Designing an antibody Fv against a LytR/AlgR family transcriptional regulator

The target is a LytR/AlgR family transcriptional regulator from Eubacteriales: MKLICREGDVNLTKDNFVYAESELHYVSIWVLENDALQKYSLRITLDGLEKQITVSDIWRIHKSFLVNATYVKAIRRYGVNLTTGNILSVSRAKYNAIQQKYTEYNRKICK

Starting Fv, numbered sequentially along the heavy (H:) and light (L:) chains: VH: DVQLQESGPSLVKPSQTLSLTCSVTGDSVTSDEWSWIRKFPGNRLEYMGFVDFDGITDYNPSLKSRISITRDTSKNQYYLDLNSVTTEDTATYYCANEDGEYWGQGTLVTVSA VL: DIVLTQSPATLSVTPGNSVSLSCRASQSIDGRLHWYQQKSHESPRLLIKYASTLMSGIPSRFSGSGSGTDFTLSINSVETEDFGMYFCQQDYGIILTFGGGTKLEIK

Here is the predicted structure of the unmutated complex.
């Protein structure tokens, strides 16, 4: 899906989208390009972005974070470690549900 | 800038329902997680519960049978309902976001016959 | 429930001196301990998140330390505007809890 961002246009795929972070009226989208994270900024809410993203296995883990399940390395108490090395907060209300999603996701992709 | 303001009655009779409103400005009520906290006489703070960005709630077990937290996204408000109050529910009630960055001014509610 | 015990209950200090306020948790809460200030007739003000992260706009004379069960809020060179109540709060458990508070008052 194509997004028009402050830094330029970006085509999001299920493979290059890593996570999004809310900054009040802006959302930063972190995209994997040449094995490095690149930031693309939109004047949008995280709710608005969540409704527009058509890639599968996107999890809303926190008021401030959307994450691509493909990049989840581990679930810690109220935190998510990404394969990229980032650590993102998980909302207290979502914690048990996200642990269950992670378990199910790993079961589906194991093989 | 995000601002919160409590409103509601200052006096409630025992056995009635205490109902408070928190008006949120400067951000959408769907963009954050919102809580109610109360301060008793003697400076004891009690976390009552919250509503998350999806509208899912969680409550302090000590209040679980009596408390309800709801929101209205069109009015950009969220609410506290506390049923079957007693004089022990006399406190200053605060609305706040879950992270504790934004607090209302607080409203004193007295439960008295 | 996770109990937070704050000590002392009251701390008297002459402006210009430094103080430390203690918060002890009944079980390990890792670093999920936060500090609030509340002055008379005001709402609580978040000072420190995650034991040691100073919030934007809070004077650098405030600092926090500790992990596990023992946490400290330090105020270097107390100013007259610092007098009031200080509360610790944890969000490690399912139920958020506050400490009983420490009153910081002029000696």
């Amino acid at each position: 899906m194509k997004l028009i961002c402050r830094e330029g246009d970006v085509n999001l795929t299920k493979d290059n989208f890593v996570y999004a972070e809310s900054e009040l009226h802006y959302v930063s989208i972190w995209v994997l390009e040449n094995d490095a994270l690149q930031k693309y900024s939109l004047r949008i809410t995280l709710d608005g972005l969540e409704k527009q993203i058509t890639v599968s296995d996107i999890w809303r883990i926190h008021k401030s974070f959307l994450v691509n399940a493909t990049y989840v390395k581990a679930i810690r108490r109220y935190g998510v470690n990404l394969t990229t090395g980032n650590i993102l907060s998980v909302s207290r209300a979502k914690y048990n549900a996200i642990q269950q999603k992670y378990t199910e996701y790993n079961r589906k992709i194991c093989k | 800038d995000v601002q919160l303001q409590e409103s509601g009655p200052s006096l409630v009779k025992p056995s009635q329902t205490l109902s408070l409103t928190c008006s949120v400005t400067g951000d959408s009520v769907t963009s954050d997680e919102w809580s109610w906290i109360r301060k008793f006489p003697g400076n004891r703070l009690e976390y009552m519960g919250f509503v998350d960005f999806d509208g899912i709630t969680d409550y302090n077990p000590s209040l679980k049978s009596r408390i309800s937290i709801t929101r209205d996204t069109s009015k950009n408000q969220y609410y506290l309902d506390l049923n079957s109050v007693t004089t022990e529910d006399t406190a200053t009630y605060y609305c706040a976001n879950e992270d504790g960055e934004y607090w209302g001014q607080g409203t004193l509610v007295t439960v008295s016959a | 429930d996770i109990v937070l015990t704050q000590s002392p209950a009251t701390l008297s200090v002459t402006p210009g001196n430094s103080v430390s306020l203690s918060c002890r948790a009944s079980q390990s809460i890792d670093g999920r301990l936060h500090w609030y200030q509340q002055k008379s007739h005001e709402s609580p003000r978040l000072l420190i998140k995650y034991a040691s992260t100073l919030m934007s706009g809070i004077p650098s004379r405030f600092s926090g330390s500790g992990s596990g069960t023992d946490f400290t809020l330090s105020i270097n060179s107390v100013e007259t505007e610092d007098f009031g109540m200080y509360f610790c709060q944890q969000d490690y458990g399912i139920i958020l809890t506050f400490g009983g508070g420490t009153k910081l008052e002029i000696k």

Every structure and outcome here reflects how a computational model sees the interface, and none is a laboratory measurement.

1. The first substitution is H:F53D, in CDR-H2. The phenylalanine lies against R60, H62, K63 and K94 of the target, whose residues carry no prefix. The change is predicted to be strongly deleterious, and the starting design is retained. The variant cannot be placed reliably on the target. Although aspartate complements the charge of this basic patch, it probably cannot replace a broad ring lying across the nonpolar parts of these side chains.

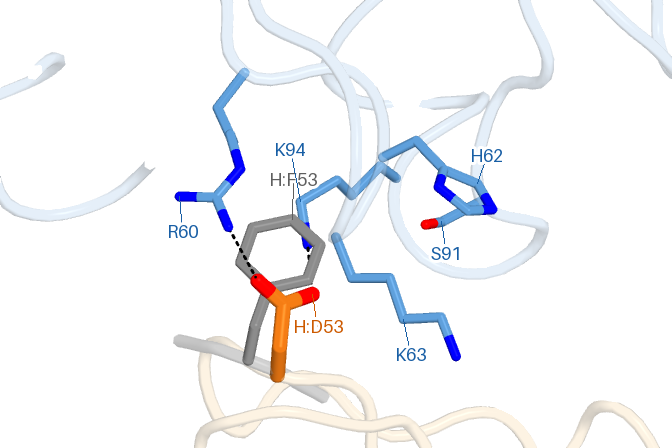
H:F53D, with the old side chain in gray, the new one in orange and target residues R60, H62, K63, S91 and K94 in blue. Only one of the repeated predictions is pictured each time, with dashes for its possible hydrogen bonds; a bond that most other predictions lack is treated as absent in the text.

2. H:S31E replaces a CDR-H1 serine that only grazes K63. This is predicted to be beneficial and is carried forward. The glutamate rests against T45 and L46 and hydrogen bonds to the backbone of L46 and D47. Next door, H:T30 gains contact with D47 and a backbone hydrogen bond to R60. L46 and D47 lie at the start of a helix, where free backbone NH groups suit a carboxylate. Such capping may outweigh a new close approach of like charges between H:D54 and the target's E50.

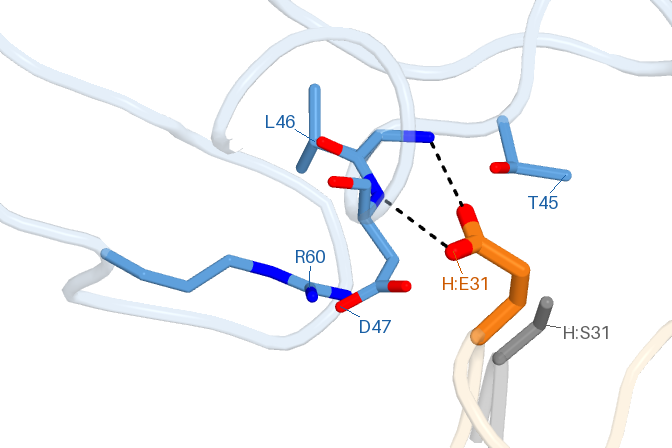
H:S31E beside target residues T45, L46, D47 and R60.

3. In CDR-H2, H:D58Y exchanges an aspartate that has no consistent partner on the target. The substitution is predicted to be beneficial, so it joins H:S31E in the best design so far. The tyrosine meets A93, and its ring likely covers that small nonpolar side chain better than a short, charged residue can.

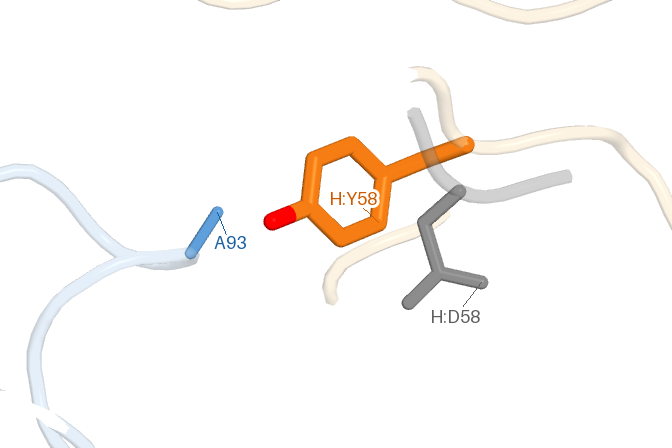
H:D58Y with target residue A93.

4. L:G93Y adds a ring to a CDR-L3 position that hydrogen bonds to R92 through its backbone. The predicted effect is deleterious, and glycine stays. The backbone bond survives and H:D52 gains contact with A93, so the contacts do not explain the result. Possibly the loop accommodates a bulky side chain poorly, and this one finds no partner to repay the cost.

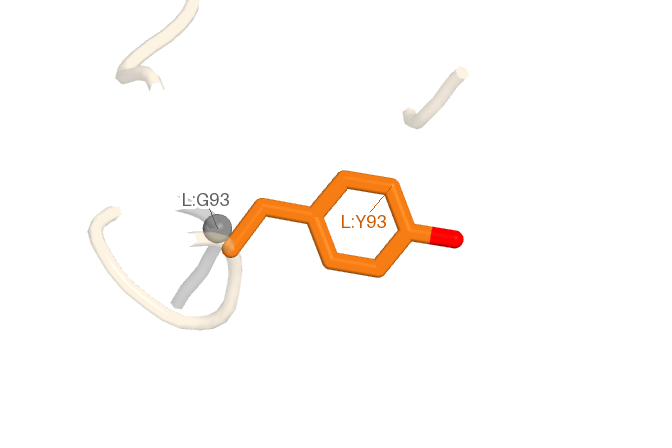
L:G93Y, with no target residue close enough to be drawn.

5. H:D32E lengthens a CDR-H1 acid that sits against K63 and forms a salt bridge with it. It is predicted to be deleterious and is dropped. Glutamate keeps the same interactions with K63, while L:Y92 loses its packing against R77. The extra methylene may shift the fit enough to loosen another part of the interface.

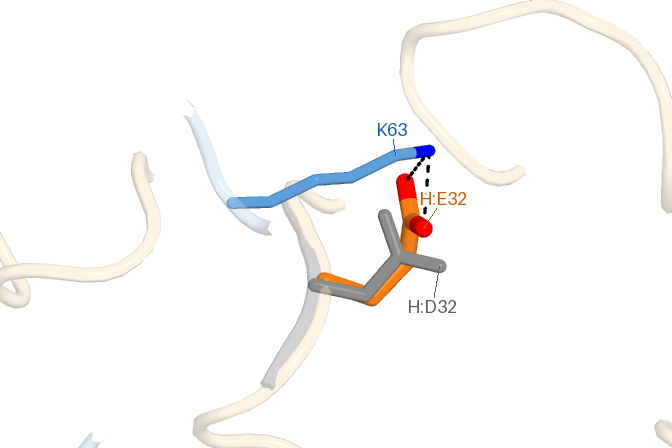
H:D32E with target residue K63.

6. H:E98D shortens a CDR-H3 acid that forms a salt bridge with R92. Predicted to be beneficial, it is kept, and the best design so far now carries H:S31E/H:D58Y/H:E98D. The bridge persists, and R92 gains a hydrogen bond with framework residue H:Y47 and contact with H:F50, while losing contact with L:D91. The shorter acid seems to hold the arginine where the heavy chain can surround it more closely.

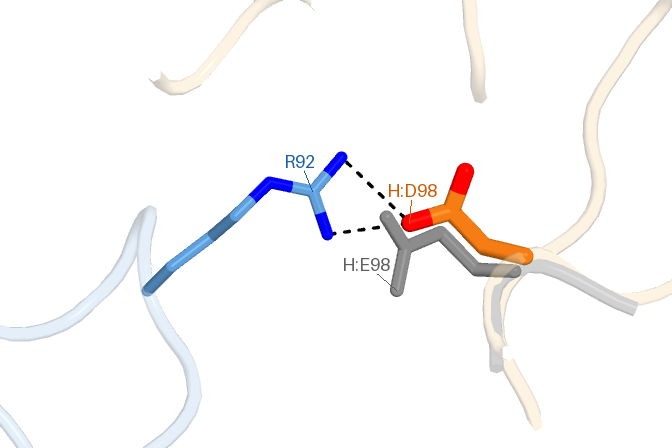
H:E98D with target residue R92.

7. H:Y58K puts lysine in place of the CDR-H2 tyrosine that covers A93. Against the best design so far, this is predicted to be deleterious, and tyrosine remains. Lysine hardly reaches A93. H:F50 and H:D52 pick up contact with A93, as does H:D54 with K94, but L:I94 loses A93 and H:E31 loses a salt bridge to R60. A flexible, charged chain is probably a poorer cover for the alanine than a ring.

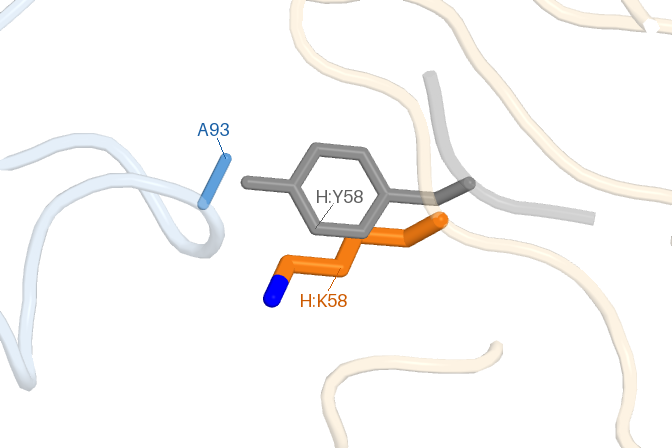
H:Y58K with target residue A93.

8. H:D54S removes a CDR-H2 carboxylate that is salt-bridged to K94. The change is predicted to be deleterious and is not kept. Serine still hydrogen bonds to K94, which suggests that the negative charge contributes something a neutral hydroxyl cannot.

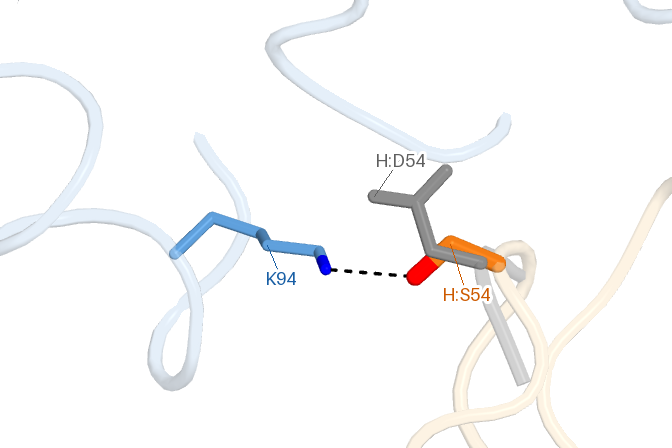
H:D54S with target residue K94.

9. H:E33M alters a CDR-H1 glutamate that, in the best design so far, only brushes S91. The predicted effect is strongly deleterious, so glutamate stays. No dependable arrangement of the complex emerges, and the faint original contact does not account for so large an effect. The acid may help by complementing the site's positive charge or by supporting the neighboring loops.

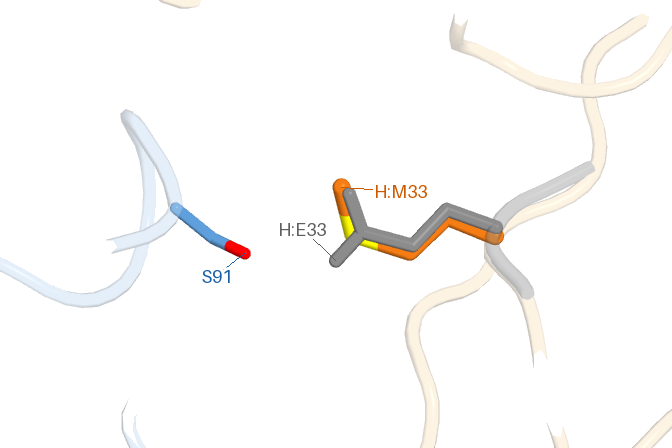
H:E33M near target residue S91, with the variant laid onto the earlier design's pose.

10. In CDR-L1, L:R32L replaces an arginine that leans on Y78. This is predicted to be deleterious and is set aside. Leucine touches R77 instead, and L:D91 gains a backbone hydrogen bond to R77. Elsewhere H:T30 parts from D47, L:I94 parts from A93, and the salt bridge from H:E31 to R60 disappears. Giving up Y78 may let the Fv settle into a less favorable position.

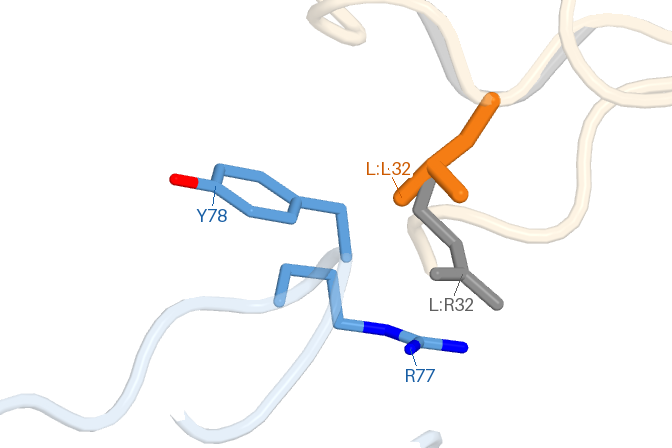
L:R32L with target residues R77 and Y78, the old binder laid onto the new pose.

11. H:D99V swaps a CDR-H3 aspartate, salt-bridged to K63, for a branched nonpolar residue. Valine is predicted to be deleterious here, and the aspartate is retained. The new side chain makes no lasting contact. H:D98 and H:E101 form salt bridges to K63, and H:E33 pairs with R92, but these rearrangements apparently do not make up for the original pairing.

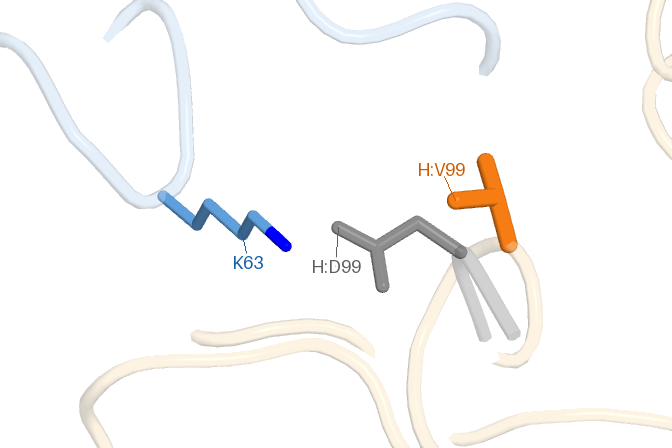
H:D99V with target residue K63.

12. L:I94E introduces an acid in CDR-L3, where isoleucine touches A93 and makes a backbone hydrogen bond to R92. The substitution is predicted to be strongly deleterious and is discarded. Glutamate keeps the backbone bond but loses A93. H:F50 gains contact with A93, H:D54 gains contact with K94, and H:Y58 hydrogen bonds to the A93 backbone. The likely cost lies in replacing nonpolar packing with a charge that finds no salt bridge.

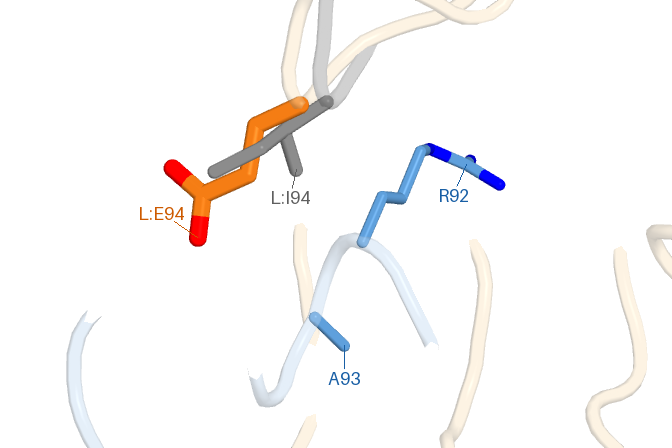
L:I94E with target residues R92 and A93.

13. L:L96P changes a CDR-L3 leucine that lies alongside R92. The outcome is predicted to be deleterious, leaving leucine in place. Proline still touches R92, L:D91 now does too, and H:F50 reaches A93. However, the contacts of H:T30 with D47 and L:I94 with A93 are lost, as is the bridge from H:E31 to R60. Proline's constrained backbone may reshape the loop and tilt the wider interface.

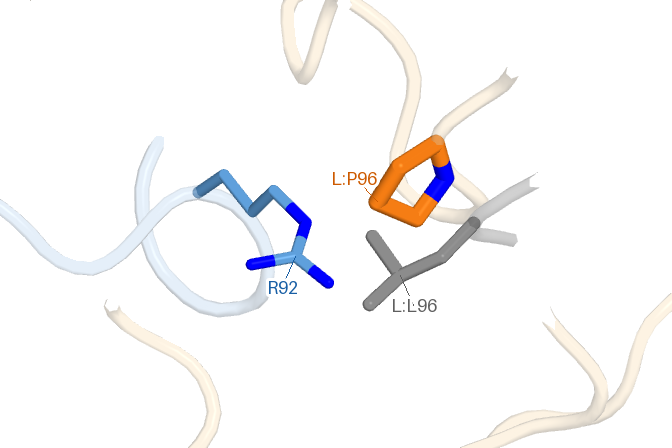
L:L96P with target residue R92.

14. L:R32F places an aromatic ring at the CDR-L1 position where arginine meets Y78. It is predicted to be neutral, so the best design so far keeps arginine. Phenylalanine contacts both R77 and Y78, and L:D91 gains a backbone hydrogen bond to R77, while L:Y92 loses its packing there. Comparison with leucine suggests that reaching Y78 matters more at this position than positive charge.

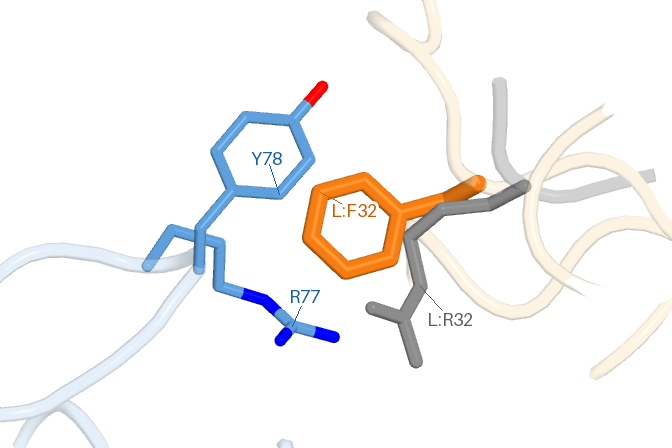
L:R32F with target residues R77 and Y78.

15. L:G93S gives a small polar side chain to the CDR-L3 glycine whose backbone bonds to R92. The predicted effect is neutral, and the substitution is not adopted. The backbone bond remains and no other contact changes. Taken with the tyrosine design, this suggests that the position tolerates a small side chain but gains nothing from it.

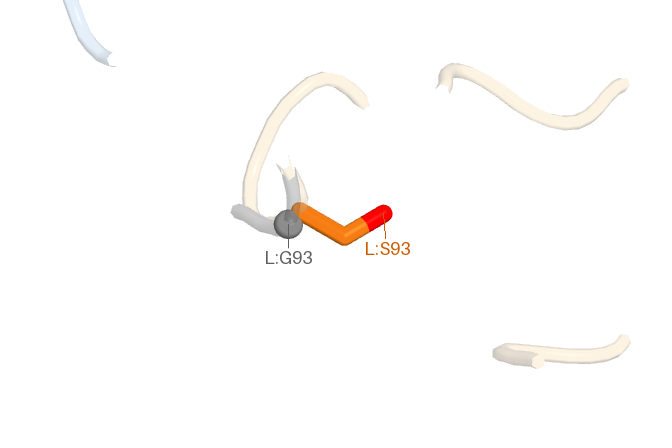
L:G93S, with no target residue near enough to be shown.

16. H:Y58L trades the CDR-H2 ring over A93 for an aliphatic side chain. This is predicted to be strongly deleterious, and tyrosine is kept. Leucine still touches A93, but H:F50 loses R92, L:G93 loses its backbone bond to R92, and L:I94 loses A93. In exchange, H:E33 hydrogen bonds to S91, H:F50 meets A93 and H:D54 rests against K94. Since tyrosine also fares better than aspartate and lysine, its flat shape probably supports the packing around R92 and A93 in a way that hydrophobicity alone does not.

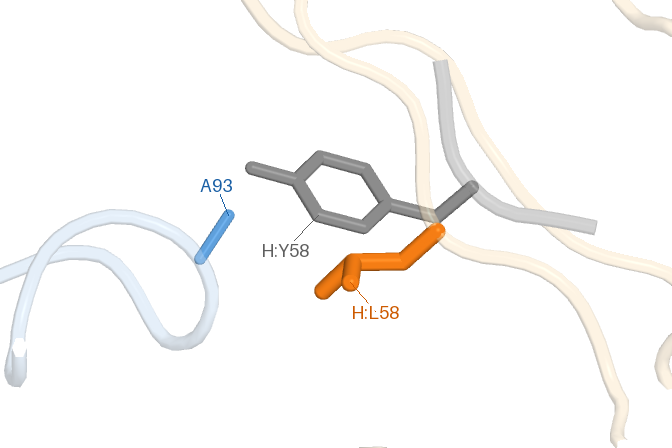
H:Y58L with target residue A93.

17. H:F50A trims a CDR-H2 phenylalanine that flanks R92. The truncation is predicted to be deleterious and is not carried forward. Alanine has no persistent contact with the target, so removing the ring probably leaves a gap beside the arginine.

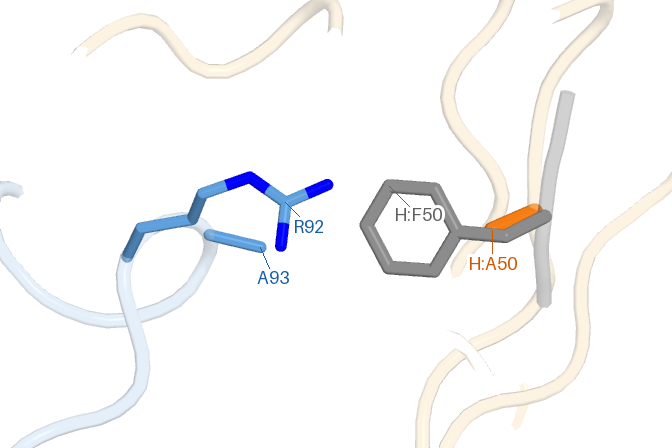
H:F50A with target residues R92 and A93.

The best design overall is H:S31E/H:D58Y/H:E98D. Together these substitutions are predicted to be strongly beneficial relative to the start, and the interface is modelled with confidence.

Final sequence: VH: DVQLQESGPSLVKPSQTLSLTCSVTGDSVTEDEWSWIRKFPGNRLEYMGFVDFDGITYYNPSLKSRISITRDTSKNQYYLDLNSVTTEDTATYYCANDDGEYWGQGTLVTVSA VL: DIVLTQSPATLSVTPGNSVSLSCRASQSIDGRLHWYQQKSHESPRLLIKYASTLMSGIPSRFSGSGSGTDFTLSINSVETEDFGMYFCQQDYGIILTFGGGTKLEIK

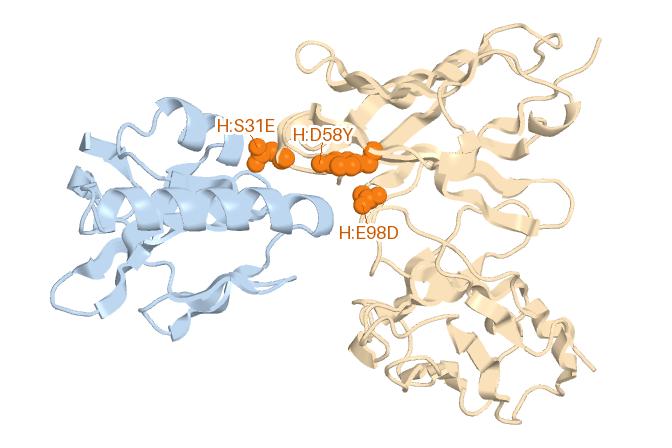
The whole final complex, with the target in pale blue, the binder in pale orange and the side chains that differ from the start as orange spheres.

Against this target, the predictions favor precisely placed acids facing a largely basic surface. H:D32 and H:D99 pair with K63, H:D52 and H:D54 with K94, and H:D98 with R92. Length matters, as aspartate is preferred to glutamate at H:32 and H:98. At H:31, glutamate reaches both R60 and the backbone of L46 and D47. H:E33 is also favored over methionine despite little direct contact.

The predictions also favor aromatic rings among these charges: H:F53 across R60, H62, K63 and K94, H:F50 beside R92, and H:Y58 over A93. In the light chain they favor nonpolar L:I94 and L:L96, a small residue at L:93, and a side chain at L:32 that reaches Y78, either arginine or phenylalanine. The CDR-L3 backbone adds hydrogen bonds to R77 and R92. The changes they disfavor are replacing those heavy-chain rings, neutralizing the paired acids, and placing bulk at L:93 or proline at L:96. Even on this basic surface, an acid is predicted to be a poor replacement for nonpolar packing at H:53 or L:94.